Scientist: The target is a STAS domain-containing protein from Actinomycetes: MNTELTLDQTRSDDGALALAATGEIDLSNVGIFTAGLEAALRQTGDVLTVDLTEVNYLDSAAINALFLHADQIRIVANRLLNAILTLSGLADLVPVDIVGGSPT

The starting binder is a nanobody, numbered sequentially along its chain: QVQLQESGGGLVQAGGSLRLSCAASGNISNIYGTGWYRQAPGKEREFVASIRDGGIISYADSVKGRFTISRDNAKNTVYLQMNSLKPEDTAVYYCAVLRRLPGRPGGLYLYWGQGTQVTVSS

Modelled complex:
């Protein structure tokens, strides 16, 4: 039984394509994620926004999938993923924006 | 289980220095990376510095040139040397470890310490 993952393509106000993921990304479903990522990359000539704001978990397979496309993507994520993205080293290669909470 | 113990926090005047330690114990095999995060009152916890497998080091822009992360593998301890401290550096500093689980392909686990207070007076 595969971990639940939903993928959706969206457009921002400026027309930029984003791939939005919901759920968890791990070894059981990373093939689906990778296929969705590559399909979205074929539809854009620019950097793809990978929207992980509704993702609660990434394992090492998910991290490796993102590394393979590091020069073609940027990431938007929630604060649950901040330490995973920074401690894995992905944030060194990929622009990462953490959303969902700047209480000032 | 991984246990993390931070130490070395305290009160220091602006321009001063502190050295934080994060000692790891328990099941500490397969560490993917160790890092420091900080949280000031009313703010989000933010990344400060990391040291990862292979000795790869990263810093937040706000601390580059002032903070140095290092590791002593014999003691399973990661250090954060903080120089030229500013009142803006006042926060609780947390150590975090990302560990790859043996026996669960792909598994990653994140562990946090309890935090150590750093207060920089003007």
């Amino acid at each position: 039984m595969n971990t639940e993952l939903t993928l959706d393509q969206t457009r921002s106000d400026d027309g930029a394509l984003a791939l939005a993921a919901t759920g968890e990304i791990d070894l059981s479903n990373v093939g689906i994620f990778t296929a969705g990522l590559e399909a979205a990359l074929r539809q854009t000539g620019d950097v793809l926004t990978v929207d992980l704001t509704e993702v609660n978990y990434l394992d090492s397979a998910a991290i490796n999938a993102l590394f393979l496309h590091a020069d073609q993507i940027r990431i938007v994520a929630n604060r649950l993923l901040n330490a995973i993205l920074t401690l894995s080293g992905l944030a060194d290669l990929v622009p990462v924006d953490i959303v969902g909470g700047s209480p000032t | 289980q991984v246990q993390l113990q931070e130490s070395g926090g305290g009160l220091v005047q602006a321009g001063g220095s502190l050295r934080l330690s994060c000692a790891a114990s328990g099941n500490i095999s397969n560490i993917y990376g160790t890092g420091w995060y900080r949280q000031a009152p009313g703010k989000e916890r933010e990344f400060v510095a990391s040291i990862r497998d292979g000795g790869i080091i990263s810093y937040a822009d706000s601390v580059k040139g002032r903070f140095t992360i290092s590791r002593d593998n014999a003691k399973n301890t990661v250090y954060l040397q903080m120089n030229s401290l500013k009142p803006e550096d006042t926060a609780v500093y947390y150590c975090a470890v990302l560990r790859r689980l043996p026996g669960r392909p792909g598994g990653l686990y994140l562990y946090w310490g309890q935090g150590t207070q750093v207060t920089v007076s003007s």

Colleague: The structures and effects on binding are all computed predictions, presumably reasonable guesses but not measurements.

Scientist: Does I28T+Y109A weaken or strengthen the binder's grip?

Colleague: It is predicted to strengthen it, so this variant becomes the template, the basis for further substitutions. Neither binder position, 28 in CDR1 or 109 in CDR3, touches the target steadily before or after. The binder's framework Tyr37 gains contact with target Leu87, but any effect of the substitutions seems indirect.

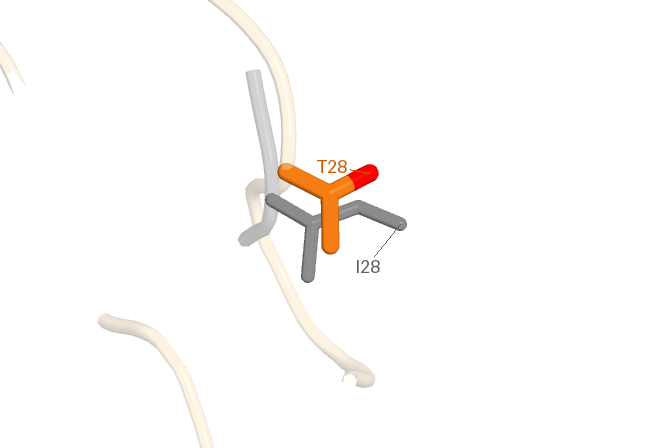
I28T, with no target residue near enough to draw; close-ups show old side chains in gray, new ones in orange and target residues in blue. The close-ups each come from a single predicted structure, whose polar contacts are dashed; the text counts only contacts that most of the models share.

Scientist: Is the interaction likely to be reinforced by R52T+V97L?

Colleague: No, it is likely badly undermined. The binder's Arg52, in CDR2, lies against target Leu87, Ser88 and Gly89 and forms a salt bridge with Asp92. Short, neutral threonine loses the bridge and only grazes that patch, the probable cause. Binder position 97 hardly reaches Leu87 either way.

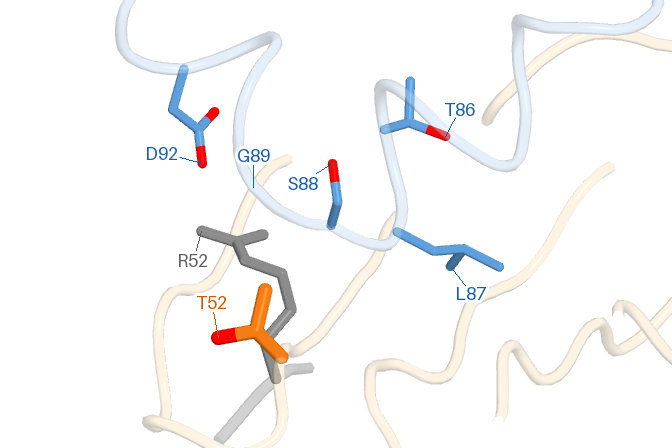
R52T beside target Leu87, Ser88, Gly89 and Asp92.

Scientist: What happens to binding in the Y32F+G106R variant?

Colleague: It likely falls sharply. In CDR1, binder residue 32 loses its hydroxyl and a faint contact with target Leu87. In CDR3, Arg106 keeps glycine's backbone hydrogen bonds to target Ser60. These small changes don't explain the drop.

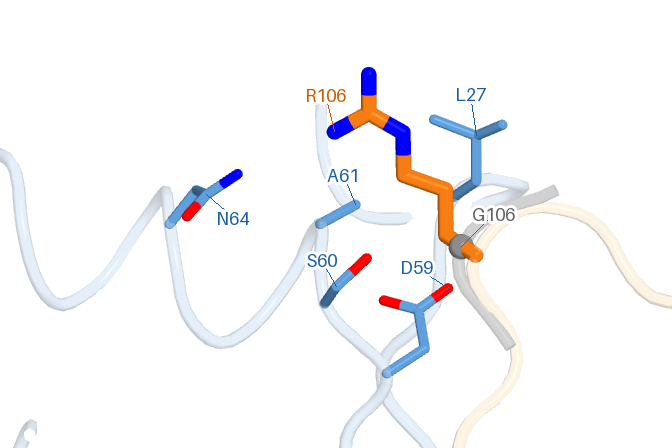
G106R near target Leu27, Asp59, Ser60 and Ala61.

Scientist: Is the A96N+R104Q variant a stronger binder?

Colleague: No, it is predicted to be much weaker. Glutamine loses the salt bridge from binder Arg104 to target Asp26, while Asn96 puts a polar amide near hydrophobic target Ala83 and Leu87. Either could hurt. The binder's Tyr37 and Ser58 also lose hydrogen bonds to target Thr86 and Asp92, respectively.

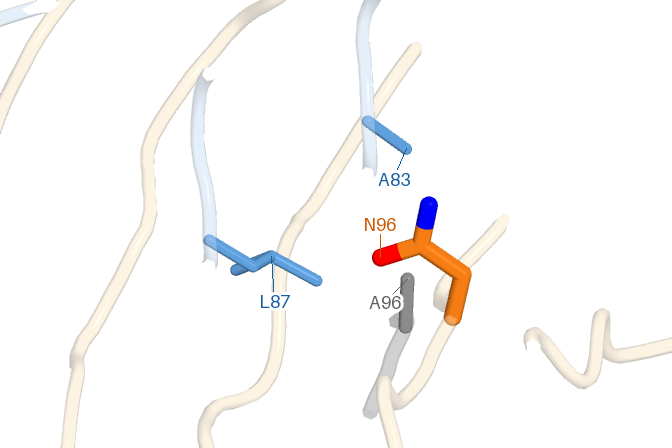
A96N beside target Ala83 and Leu87.

Scientist: Should G33Y+R104N be avoided?

Colleague: Yes, predicted binding drops steeply, and the binder has no reliable placement. In the template, binder Gly33 just brushes target Leu87, where a tyrosine ring may not fit. Removing binder Arg104 also sacrifices the bridge to target Asp26, so the blame is unclear.

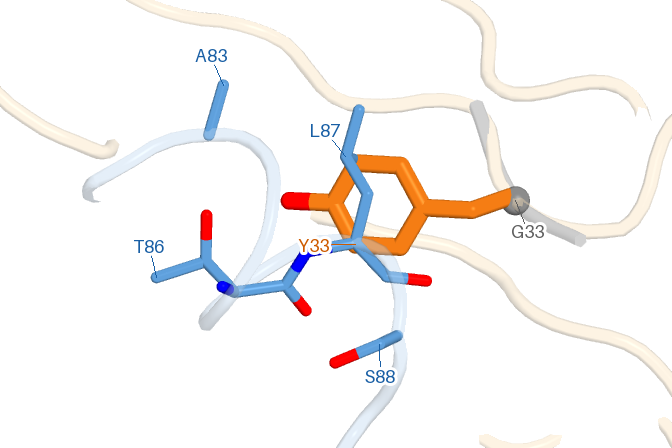
G33Y laid onto the template's pose, near target Ala83, Thr86, Leu87 and Ser88.

Scientist: Does G33A+L108W loosen or tighten the grip?

Colleague: It tightens the modelled grip, and both substitutions enter the template. The methyl of binder Ala33 rests against target Leu87. In CDR3, Trp108 keeps leucine's backbone hydrogen bond to target Tyr57 and its contacts with Asp59 and Ser60. Its broad ring also meets Tyr57, Ile63 and Ser88 and hydrogen-bonds to the Leu58 backbone. Binder Tyr32 gains a hydrogen bond to the target's Ser88 backbone. Either substitution could help by filling space.

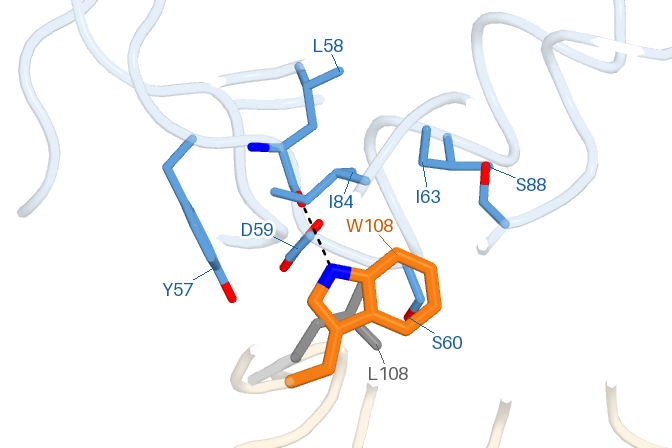
L108W among target Tyr57, Leu58, Asp59, Ser60, Ile63 and Ser88.

Scientist: Is G106N+W108M likely to reinforce the interaction?

Colleague: No, it likely undermines it severely. Binder Asn106 adds a hydrogen bond to target Ser60 and contact with Ala61. But Met108 retains only the contacts with target Asp59 and Ser60, losing the hydrogen bonds to Tyr57 and Leu58. That loss may outweigh the gain.

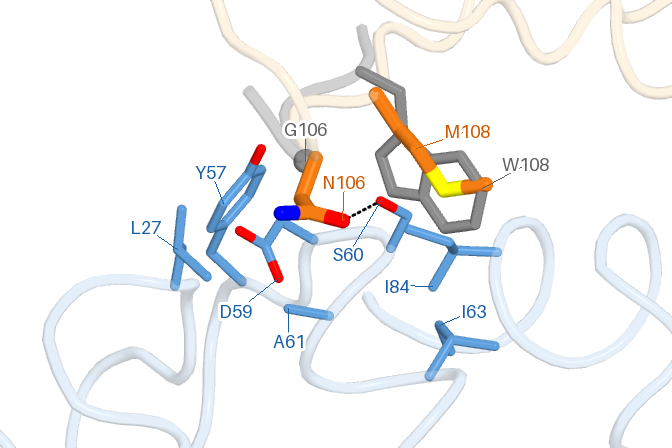
G106N+W108M near target Tyr57, Asp59, Ser60, Ala61 and Ile63.

Scientist: What happens to binding with S58H+A96Y?

Colleague: It likely plummets, and no dependable complex emerges. Histidine replaces the binder's CDR2 Ser58, whose hydroxyl bonds to target Asp92. Tyrosine at binder position 96 may crowd target Leu87. Without a trustworthy structure, both explanations are guesses.

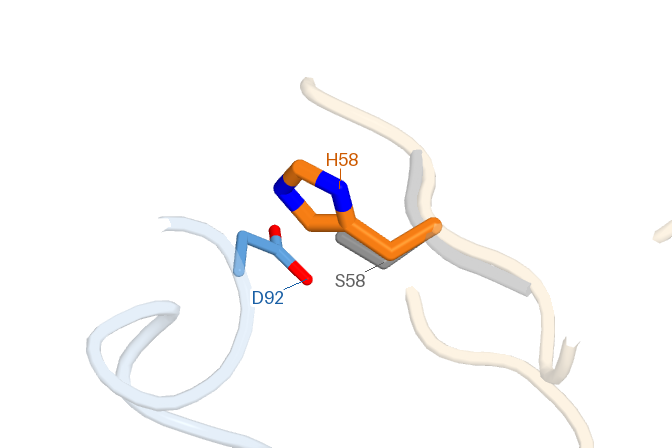
S58H laid onto the template's pose, beside target Asp92.

Scientist: Does G35D+R52H make a stronger binder?

Colleague: No, a far weaker one in the prediction, and it docks differently. Binder His52 lacks arginine's salt bridge to target Asp92. Binder position 35, formerly a glycine skimming target Leu87, now forms a salt bridge with Arg79 and touches Leu80. A new charge pair need not mean a better interface.

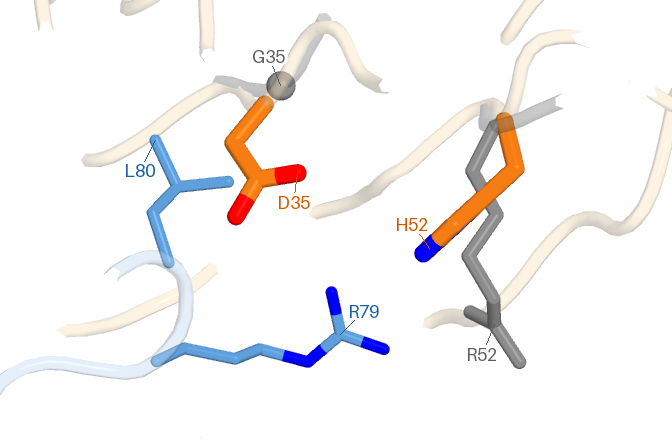
G35D+R52H near target Arg79 and Leu80, with the old binder laid onto the new pose.

Scientist: Should G107Y+W108L be avoided?

Colleague: Yes, expected binding drops, and the pose shifts. Binder Tyr107 leans on target Tyr57, which glycine scarcely reaches. Binder Leu108 keeps the backbone bond to Tyr57 and touches target Ser60 and Ile84, but gives up tryptophan's wider coverage and its bond to Leu58. This step alone cannot separate their effects.

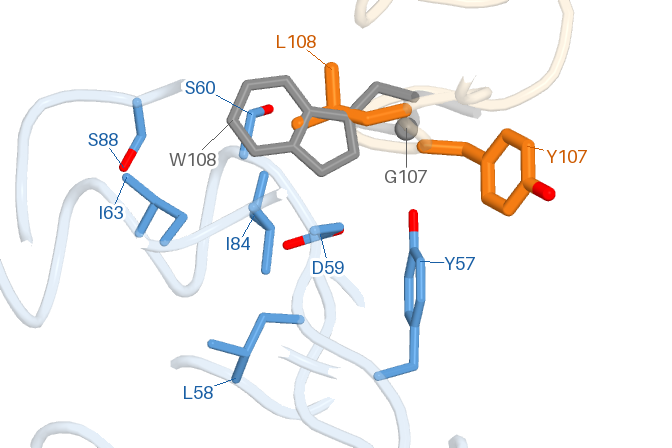
G107Y+W108L near target Tyr57, Leu58, Ser60 and Ile84.

Scientist: Does A33S+A96H weaken or strengthen the grip?

Colleague: It greatly weakens the predicted grip, leaving the binder's position uncertain. Both binder alanines face target Leu87, Ala33 closely and Ala96 loosely. Polar replacements plausibly suit that leucine poorly, and histidine adds bulk too.

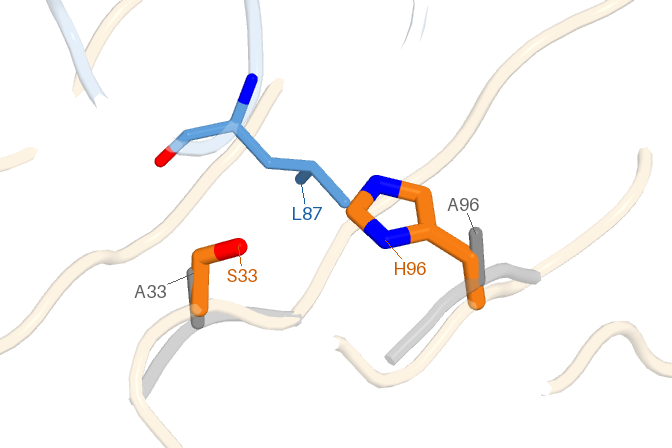
A33S+A96H laid onto the template's pose, around target Leu87.

Scientist: Is the interaction likely to be reinforced by S50F+G106S?

Colleague: No, it is likely much impaired, with no convincing docking. The binder's CDR2 Ser50 sits at the edge of target Thr86 and Leu87, where phenylalanine may be too large. Binder Gly106 holds target Ser60 through backbone atoms that serine also has, though serine could alter the loop's shape.

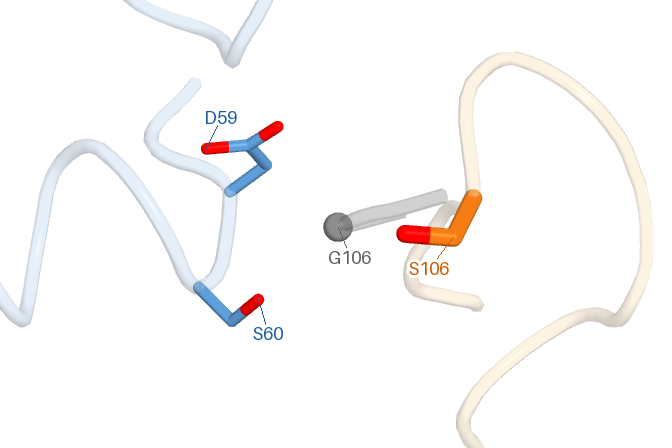
G106S laid onto the template's pose, beside target Asp59 and Ser60.

Scientist: What happens to binding in the G54N+W108L variant?

Colleague: It likely stays put, so the template is unchanged. Binder position 54, in CDR2, makes no lasting contact either way. Leu108 again covers less of the target than tryptophan, but binder Ser50 gains contact and a hydrogen bond with target Leu87, perhaps compensating. Tryptophan thus looks replaceable, which points to G107Y as the likelier liability in G107Y+W108L.

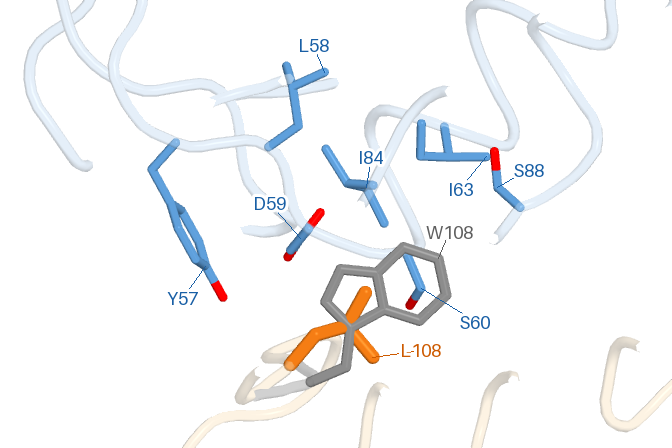
W108L near target Tyr57, Ser60, Ile63 and Ile84.

Scientist: Is the G35N+G106N variant a stronger binder?

Colleague: No, it is expected to be far weaker, and its placement is unresolved. Asparagine at binder position 35 brings bulk and polarity near target Leu87. Position 106 is the binder's backbone link to target Ser60, which survives asparagine in G106N+W108M. I suspect position 35, though both variants with Asn106 fare badly.

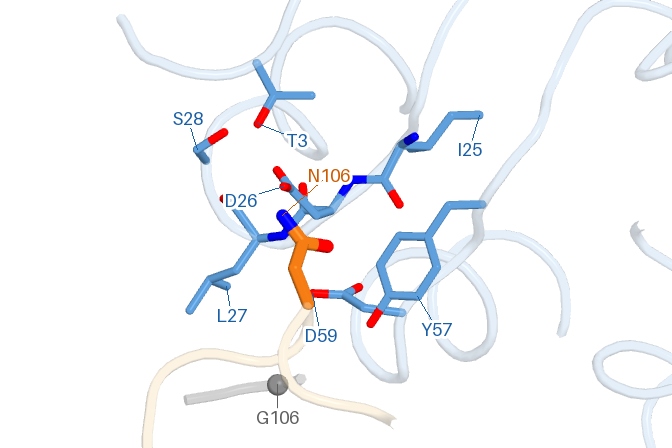
G106N laid onto the template's pose, near target Asp26, Leu27, Tyr57 and Asp59.

Scientist: Should L98I+P105D be avoided?

Colleague: Yes, modelled binding falls a long way. In CDR3, Ile98 meets target Leu87 as leucine does, and binder position 105 stays marginal to target Leu27 and Asp59. Binder Trp108 loses its packing against target Tyr57. The contacts explain little, but aspartate might repel Asp59, and losing proline might loosen the loop.

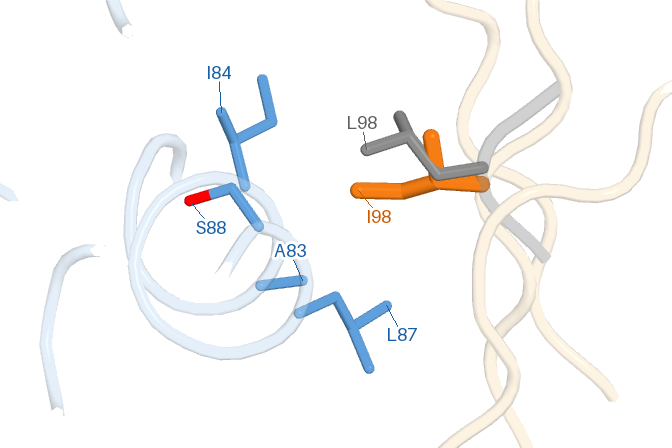
L98I beside target Ala83, Ile84, Leu87 and Ser88.

Scientist: Does A96V+G106Y weaken or strengthen the grip?

Colleague: It is predicted to strengthen it, and the template takes both. Binder Val96 nestles against target Leu87, which alanine only brushes. Binder Tyr106 keeps the backbone bonds to target Ser60 and lays its ring against Leu27 and Ala61. Both add nonpolar contact, so either may deserve credit. Binder Leu110 gains contact with target Ile84, while binder Tyr37 leaves Leu87 and switches its hydrogen bond from Thr86 to Asn82.

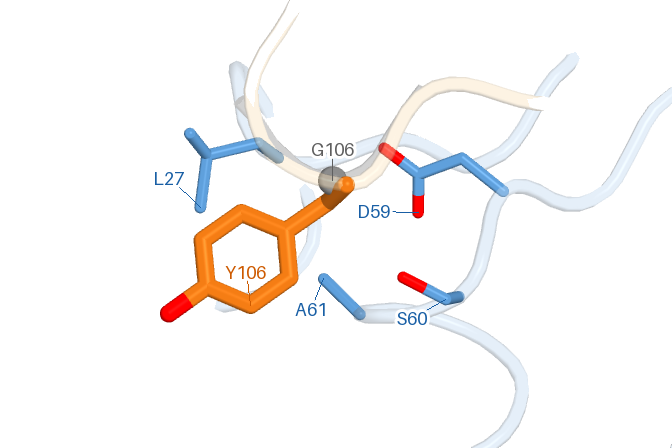
G106Y beside target Leu27, Asp59, Ser60 and Ala61.

Scientist: Is G35V+R52K likely to reinforce the interaction?

Colleague: No, it likely damages it heavily, and no credible pose remains. Valine may overfill the space between binder position 35 and target Leu87. Lysine keeps the charge of binder Arg52, but may not reproduce its geometry against target Asp92 and Gly89.

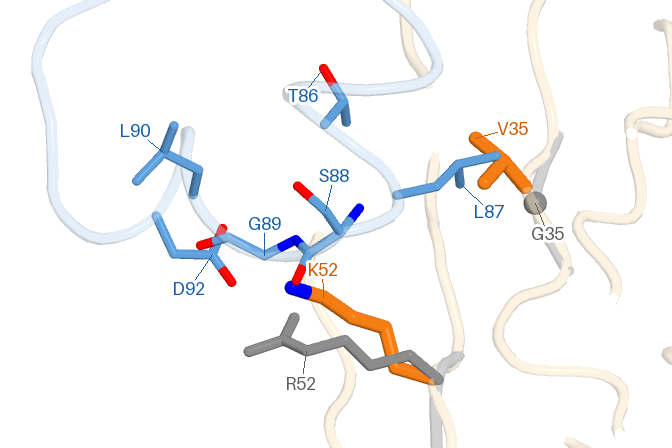
G35V+R52K laid onto the template's pose, near target Leu87, Gly89 and Asp92.

Scientist: Which design comes out best overall?

Colleague: The one carrying I28T+G33A+A96V+G106Y+L108W+Y109A, predicted to bind far better than the start, with a confidently modelled interface: QVQLQESGGGLVQAGGSLRLSCAASGNTSNIYATGWYRQAPGKEREFVASIRDGGIISYADSVKGRFTISRDNAKNTVYLQMNSLKPEDTAVYYCVVLRRLPGRPYGWALYWGQGTQVTVSS

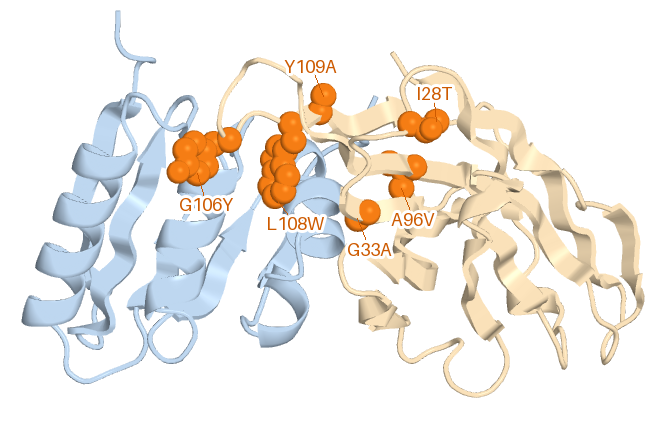
The final complex, with the target pale blue, the binder pale orange and side chains that differ from the start as orange spheres.

Scientist: What does this target want from a binder?

Colleague: The predictions favor compact hydrophobic side chains around target Leu87, supplied by binder Ala33, Val96 and Leu98. Binder Tyr37, Phe47, Leu110 and Trp112 cover the neighboring stretch from target Asn82 to Thr86, and binder Tyr32 holds target Ser88.

Along target Tyr57 to Ile63, they favor backbone hydrogen bonds from CDR3 together with aromatic side chains at binder positions 106 and 108, although leucine can serve at 108. The target's charges call for partners: binder Arg52 and Ser58 for Asp92, binder Glu44 for Arg79, and possibly binder Arg104 for Asp26.

The predictions argue against replacing binder Arg52, Arg104 or Gly35, and against polar or aromatic side chains at binder positions 33 and 96. Since every step pairs substitutions, each of these preferences remains an inference.